Shaping a minibinder for a bacterial exonuclease domain-containing protein

The target is a bacterial exonuclease domain-containing protein: MYLIIDLEATCWQYPKEEKEIIEMGAVLIDRNYKILGEYQSFVRPVKNPILSKFCKDLTSITQEEIDNAEIFPVVFEKFINWVIQTAKCKIEEITFCSWGYYDKEQLIKDCQLHNIKYPFVTHRSLKHEFAKKRRIKPVGLKKACEICGIKFEGTHHRALDDARNIVKIFIKEKWK

The starting binder: NKAERLLMDPYRDFYQAFKEYMRQNGQGAALGSMTADQVYDAFEAYAFEQGNPYQYFDKDFDLDNLEELMKQ

Here is the predicted structure of the unmutated complex.
Amino acid sequence: MYLIIDLEATCWQYPKEEKEIIEMGAVLIDRNYKILGEYQSFVRPVKNPILSKFCKDLTSITQEEIDNAEIFPVVFEKFINWVIQTAKCKIEEITFCSWGYYDKEQLIKDCQLHNIKYPFVTHRSLKHEFAKKRRIKPVGLKKACEICGIKFEGTHHRALDDARNIVKIFIKEKWK
Amino acid sequence: NKAERLLMDPYRDFYQAFKEYMRQNGQGAALGSMTADQVYDAFEAYAFEQGNPYQYFDKDFDLDNLEELMKQ
């Protein structure tokens, strides 16, 4: 089972604060490239609850969407339950995939902030695997779509849309 | 596009911090003789060591962005 996750977090033009997750997007796929389900949720940050102008401009996420969201512990528990129920396997059997290593680092940091144990055993950076497979240096998600001849669809810097485009690359490249 | 232009400002600032780090550790001259590929690897290692405040930056940051920063 492959769980492709993309995260959006609080951010600033000149970073002075710790980032917190504000959107989670995921696509669960099996070994035959069947999409088993998709997940999206906003997350309300606790240390820096007011989004910067930079963050809003980059992600198009609104303050209202964030203010109406549940905090990370509640959202993450629902997310893990959704993964287990949809995949019908143990969380330890899930391969967490993302475009780069930093979604893993962010998830670990948010888990630490809220005293939650990070539950995944296996992580793969598809950004670095794509680069090795193609014998190029790592590229961003939109550039990787261009290289594969895939039309990038949806809004870049929105978690589920980005996750969906990662899945298109994963399937096109017949990734195992 | 607009998102790519927005990201160049924090990329530039983070890259300047990396260059100062290299200079302070006696590697300023070495940095000047490195290829873009070598600089990319060193910059990524630096980002990991800092606990990477640019998490979105890693997702989107690539060699084309780095080459633009190196020209400046």

All structures and binding outcomes here are computed predictions, not measurements.

Problem: What does p.Gly51Val/p.Pro53Phe/p.Tyr54Gly do in the loop after the binder's third helix?

Solution: Predicted binding is improved, and this mutant becomes the incumbent, the design to beat. Val51 rests against target Lys109, replacing a backbone hydrogen bond. Phe53 lies on target Pro15, which Pro53 only grazed, while Gly54 gives up the tyrosine's contact there. Binder Asp58 also gains a hydrogen bond to the backbone of target Tyr101. Better nonpolar packing may contribute, but no swap can be credited alone.

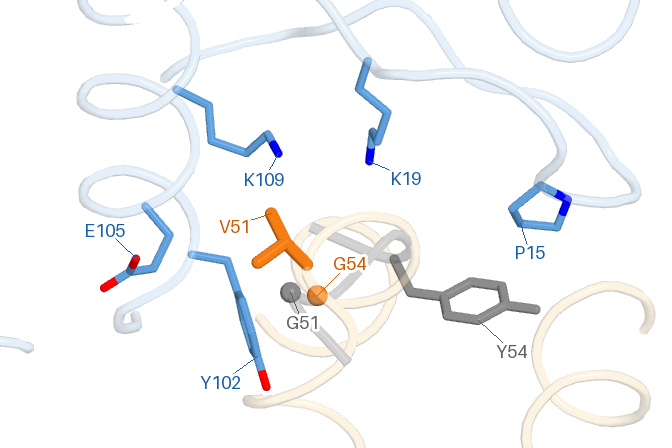
The p.Gly51Val/p.Tyr54Gly swaps near target Pro15, Tyr102 and Lys109, with old side chains gray, new ones orange and target residues blue. Here and below, any dashes link polar atoms that lie close in one sampled model; some don't hold up in repeat predictions, and the text doesn't count them.

Problem: How does p.Leu6Pro/p.Tyr56Asn/p.Lys59Ser, in the first and fourth helices, compare?

Solution: It is expected to be a much weaker binder, with no reliable placement on the target. In the incumbent, Leu6 and Tyr56 both touch target Phe54, and Lys59 forms salt bridges with target Asp6, Glu8 and Asp162. Serine lacks the reach and charge to replace that lysine, though any of the swaps could be responsible.

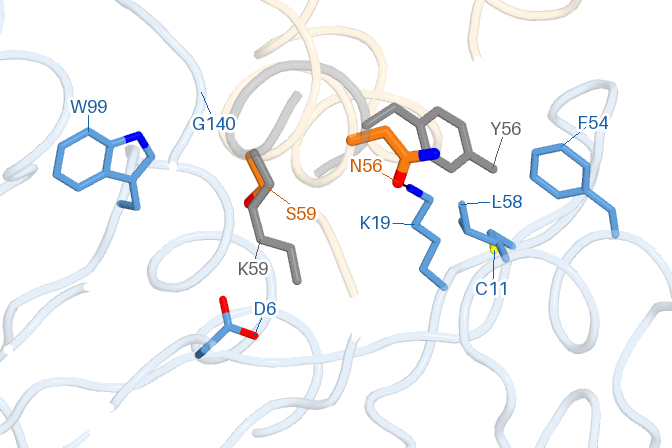
The p.Tyr56Asn/p.Lys59Ser swaps with target Asp6, Cys11 and Phe54.

Problem: What about p.Leu6Pro alone?

Solution: It is predicted to be very harmful, leaving the complex uncertain. Binder Leu6 sits against target Phe54 and Asp57. Proline has less reach and cannot donate a backbone hydrogen bond, so it probably loses packing and disturbs the helix. This swap could account for the previous result by itself.

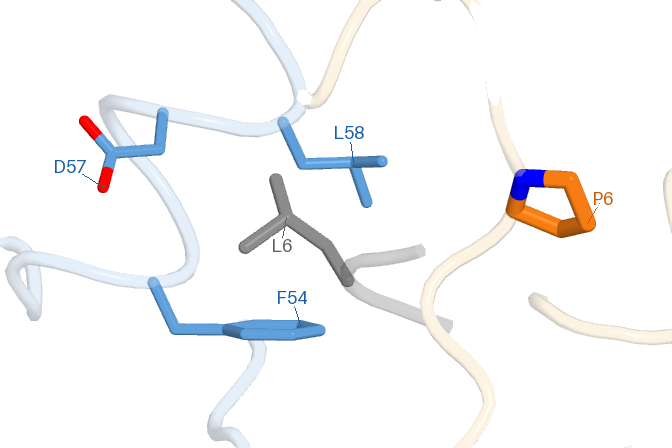
The p.Leu6Pro swap, laid onto the incumbent's pose, beside target Phe54, Asp57 and Leu58.

Problem: What follows from p.Asp37Thr/p.Asn52Ile/p.Phe57Tyr, in the third helix, the next loop and the fourth helix?

Solution: Predicted binding is greatly reduced, and no convincing arrangement emerges. Binder Asp37 lay against target Lys137, Asn52 only brushed the target's loop around Pro15, and the backbone of Phe57 hydrogen-bonded to target Lys127. These modest contacts do not explain so large a loss.

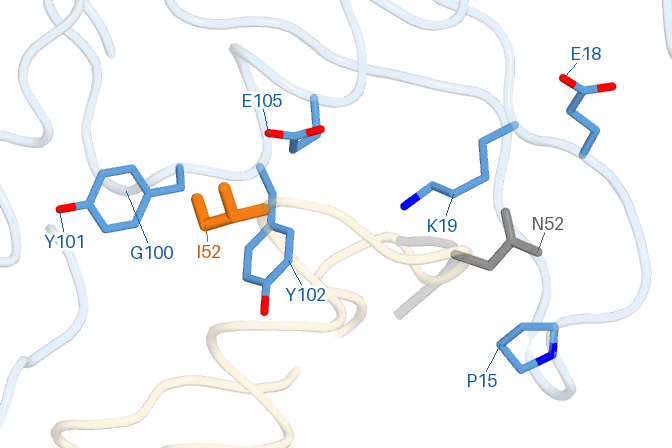
The p.Asn52Ile swap, laid onto the incumbent's pose, near target Pro15, Lys19 and Tyr102.

Problem: How does p.Tyr40Ile fare in the third helix?

Solution: This swap is predicted to be harmful, and the binder's position becomes doubtful. Binder Tyr40 covers target Lys137 and Pro138 and hydrogen-bonds to the latter's backbone. Isoleucine has neither ring nor hydroxyl, so greasiness alone seems insufficient here.

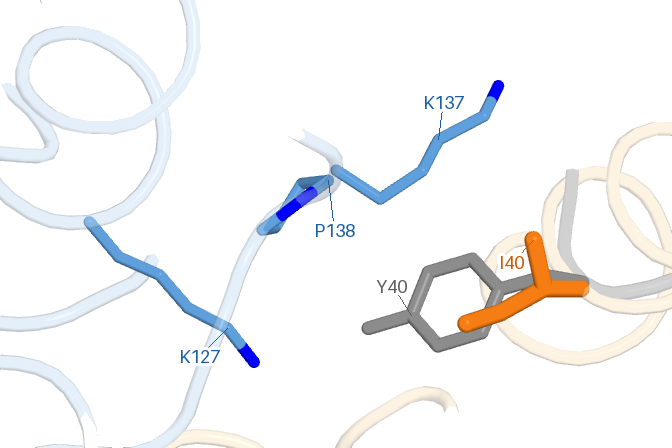
The p.Tyr40Ile swap beside target Lys137 and Pro138.

Problem: What happens with p.Leu6Val/p.Asp37Trp/p.Lys59Glu, spread over three helices?

Solution: A much weaker binder is expected, with no dependable fit. Glu59 would bring negative charge to target Asp6, Glu8 and Asp162, making repulsion a likely cause. However, Val6 also shortens the reach toward target Phe54, and Trp37 adds bulk beside target Lys137.

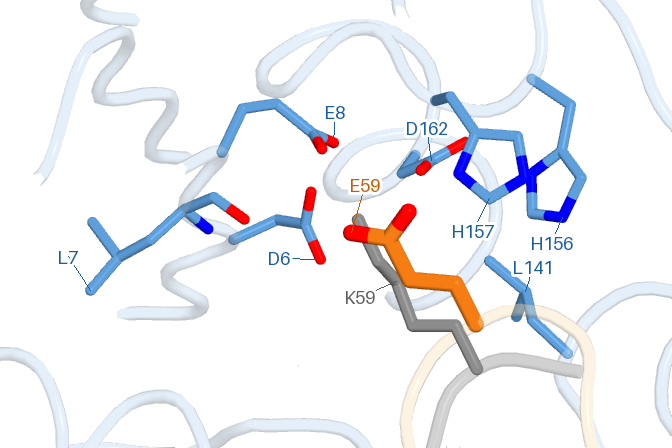
The p.Lys59Glu swap among target Asp6, Glu8 and Asp162.

Problem: What does p.Asp37Ser/p.Val51Gly/p.Gly54Tyr do, restoring two starting loop residues alongside a third-helix swap?

Solution: Predicted binding is reduced, so the incumbent stays. Ser37 still touches target Lys137, but Gly51 loses target Lys109, and Tyr54 now leans on target Glu105. Elsewhere, binder Asp58 loses its salt bridge to target Lys127. The loop may help position neighboring contacts, although Ser37 clouds the comparison.

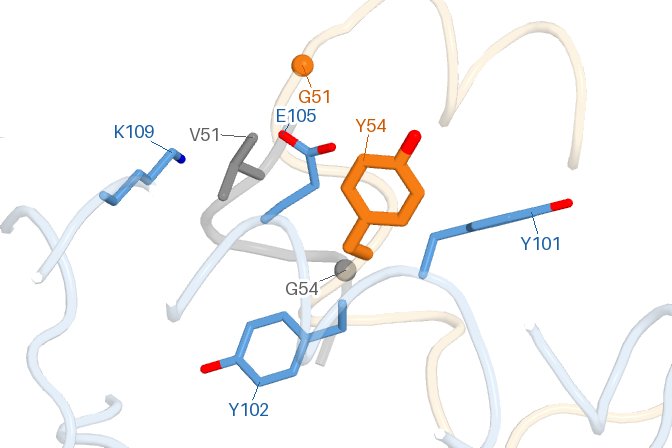
The p.Val51Gly/p.Gly54Tyr swaps near target Tyr102, Glu105 and Lys109.

Problem: What is the effect of p.Asp58Tyr in the fourth helix?

Solution: Predicted binding is sharply reduced, and the binder cannot be placed with confidence. Binder Asp58 hydrogen-bonds to the backbone of target Tyr101 and Tyr102 and pairs with target Lys127. A small carboxylate suits that setting, whereas a bulky, neutral ring probably crowds it and cannot form the salt bridge.

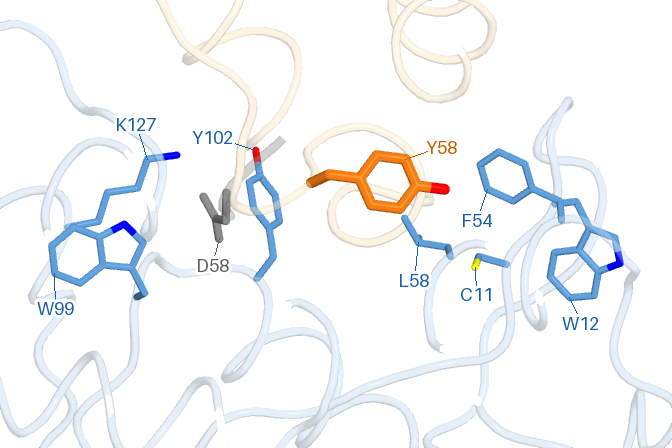
The p.Asp58Tyr swap, laid onto the incumbent's pose, near target Trp99, Tyr102 and Lys127.

Problem: How does p.Asp13Phe fare in the first helix?

Solution: It is predicted to be helpful and is carried forward. Binder Asp13 had no lasting contact in the incumbent, whereas Phe13 settles against target Tyr14 and Pro15. Binder Phe14 now reaches that proline too. Aromatic rings pack well on tyrosine and proline, which likely explains the gain.

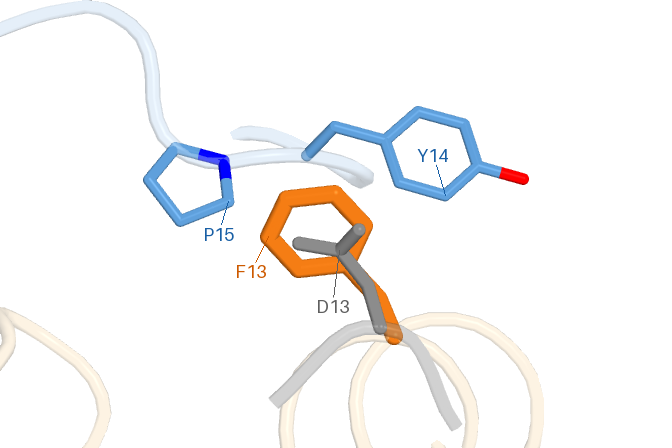
The p.Asp13Phe swap beside target Tyr14 and Pro15.

Problem: What comes of p.Asp37Glu/p.Phe48Leu/p.Phe61Thr, in the third helix and the loop after the fourth?

Solution: The combination is predicted to be very harmful, giving no trustworthy complex. Leu48 removes a ring that met target Tyr101 and Tyr102, one plausible cause. Glu37 keeps the charge beside target Lys137. Binder Phe61 only skimmed the target near Val139, though it might support the binder's own fold.

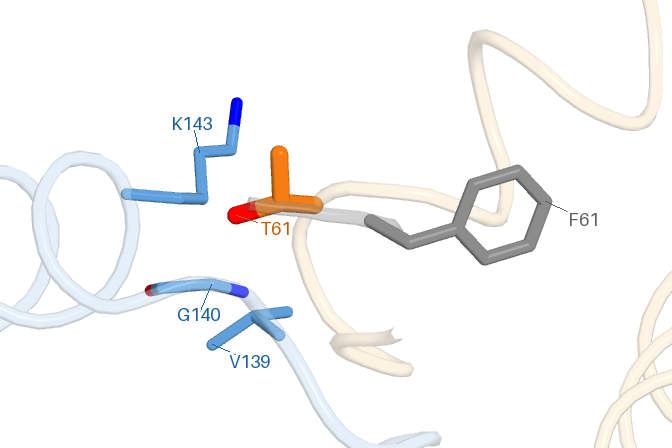
The p.Phe61Thr swap, laid onto the incumbent's pose, near target Val139, Gly140 and Lys143.

Problem: What does p.Tyr56Phe, which removes a hydroxyl from the fourth helix, do?

Solution: This mutant is expected to be a stronger binder and takes over as incumbent. Phe56 gives up a hydrogen bond to the backbone of target Trp12, but keeps target Cys11 and Phe54 and adds target Leu58. Binder Leu6 reaches that leucine as well. This largely nonpolar patch apparently prefers a plain ring.

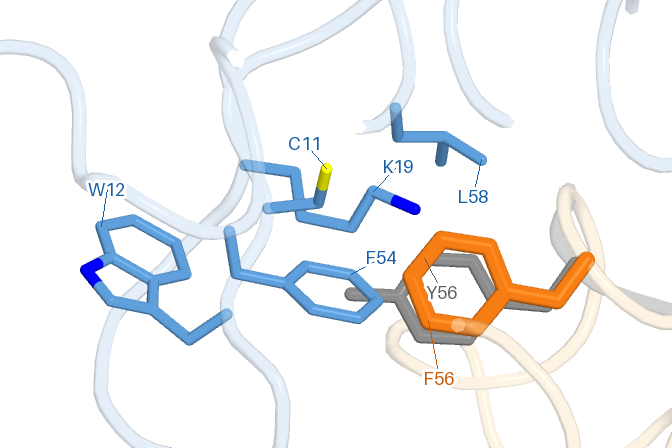
The p.Tyr56Phe swap with target Cys11, Trp12, Phe54 and Leu58.

Problem: How does p.Lys59His/p.Phe61Tyr/p.Asp62Met, in the fourth helix and following loop, compare?

Solution: Predicted binding is much reduced, with no clear docking position. Histidine is shorter than lysine and mostly neutral, so His59 probably cannot sustain the salt bridges to the target's acidic cluster. The other swaps alter lighter contacts around target Val139, but may contribute.

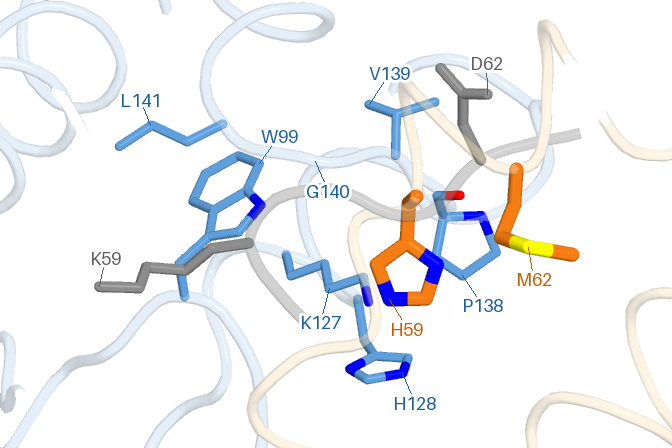
The p.Lys59His/p.Asp62Met swaps, laid onto the incumbent's pose, near target Trp99, Val139 and Leu141.

Problem: What happens with p.Pro10Ala/p.Ala17Asp/p.Phe48Tyr, in the first and third helices?

Solution: Predicted binding is improved, and all three swaps are kept. Tyr48 holds on to target Tyr101 and adds target His128, though the contacts with target Tyr102 drop away in this model. Ala10 touches the target less than proline did, but may make a steadier helix. Position 17 makes no regular contact before or after. Binder Lys2 trades a hydrogen bond for a salt bridge with target Asp57. The credit cannot be divided.

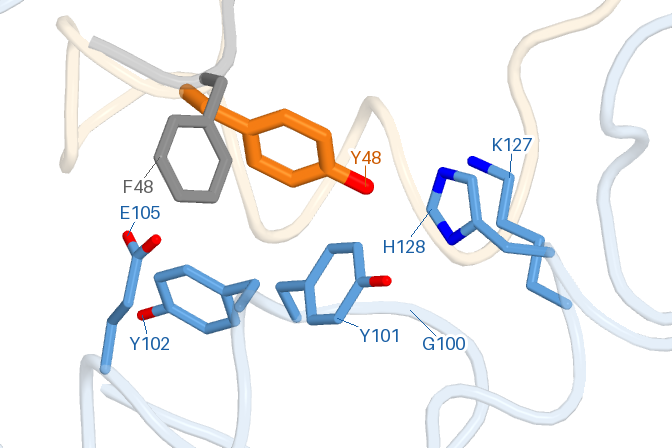
The p.Phe48Tyr swap near target Tyr101, Tyr102 and His128.

Problem: What does p.Asn1Ser/p.Ala3Lys/p.Gln16Lys do in and just before the first helix?

Solution: The trio is predicted to be helpful and forms the new incumbent. Lys3 hydrogen-bonds to the backbone of target Leu58, a residue Ala3 hardly reached. Positions 1 and 16 still lack consistent contacts, and binder Asp64 loses its salt bridge with target Lys143. The new hydrogen bond is a plausible contributor, but is not tested alone.

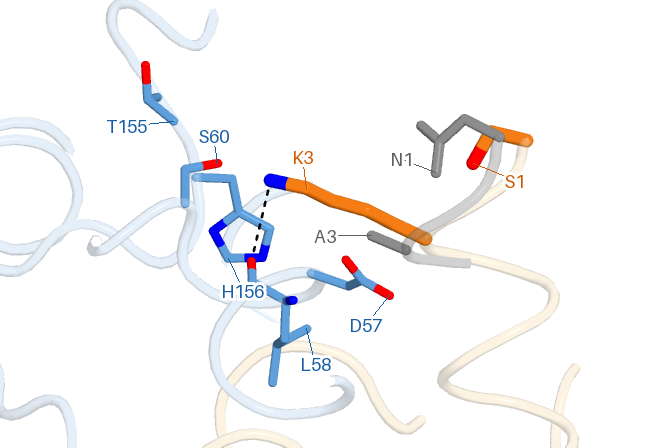
The p.Asn1Ser/p.Ala3Lys swaps near target Asp57, Leu58 and Ser60.

Problem: How does p.Tyr48Lys fare in the third helix?

Solution: It is expected to be a far weaker binder, with no credible placement, and is dropped. In the incumbent, Tyr48 nestles against target Tyr101, Tyr102 and His128. A flexible, charged lysine probably cannot replace that flat face, consistent with the earlier loss involving Leu48.

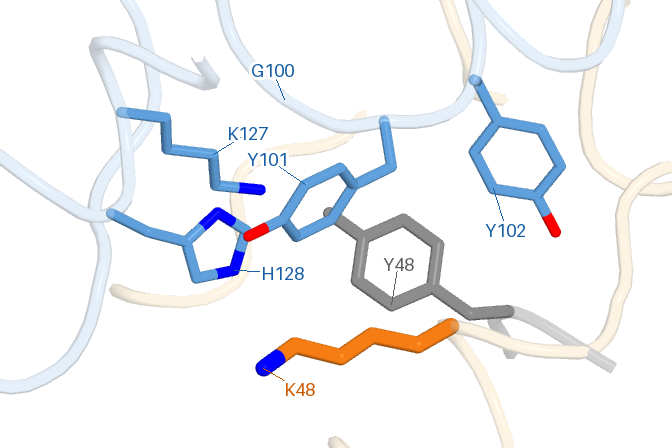
The p.Tyr48Lys swap, laid onto the incumbent's pose, near target Tyr101, Tyr102 and His128.

The best design is therefore the incumbent made by p.Asn1Ser/p.Ala3Lys/p.Gln16Lys, with a confidently modelled interface and predicted binding far better than at the start: SKKERLLMDAYRFFYKDFKEYMRQNGQGAALGSMTADQVYDAFEAYAYEQVNFGQFFDKDFDLDNLEELMKQ

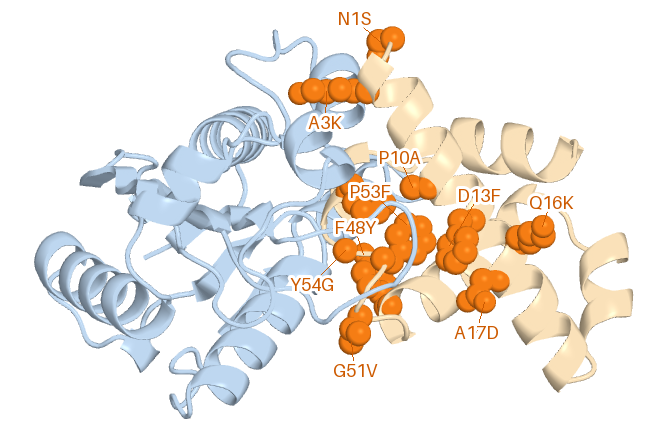
The whole final complex, with the target pale blue, the binder pale orange and side chains that differ from the start as orange spheres.

The predictions favor a charged core in the binder's fourth helix: Asp58 against the target's Tyr101 and Tyr102 backbone and Lys127, and Lys59 reaching target Asp6, Glu8 and Asp162. Every mutant lacking Lys59 is predicted to bind much more weakly, though each carries other swaps.

Around this core, they favor nonpolar and aromatic side chains. Binder Leu6 and Phe56 cover the target's Phe54 and Leu58 patch, Phe13 meets target Tyr14 and Pro15, Tyr40 grips target Pro138, and a ring at 48 faces target Tyr101. Lys3 and the Val51, Phe53 and Gly54 loop have support only as parts of combinations.

The predictions argue against proline at binder position 6, isoleucine at 40, lysine at 48 and a bulky neutral ring at 58, and, less directly, against removing the positive charge at 59.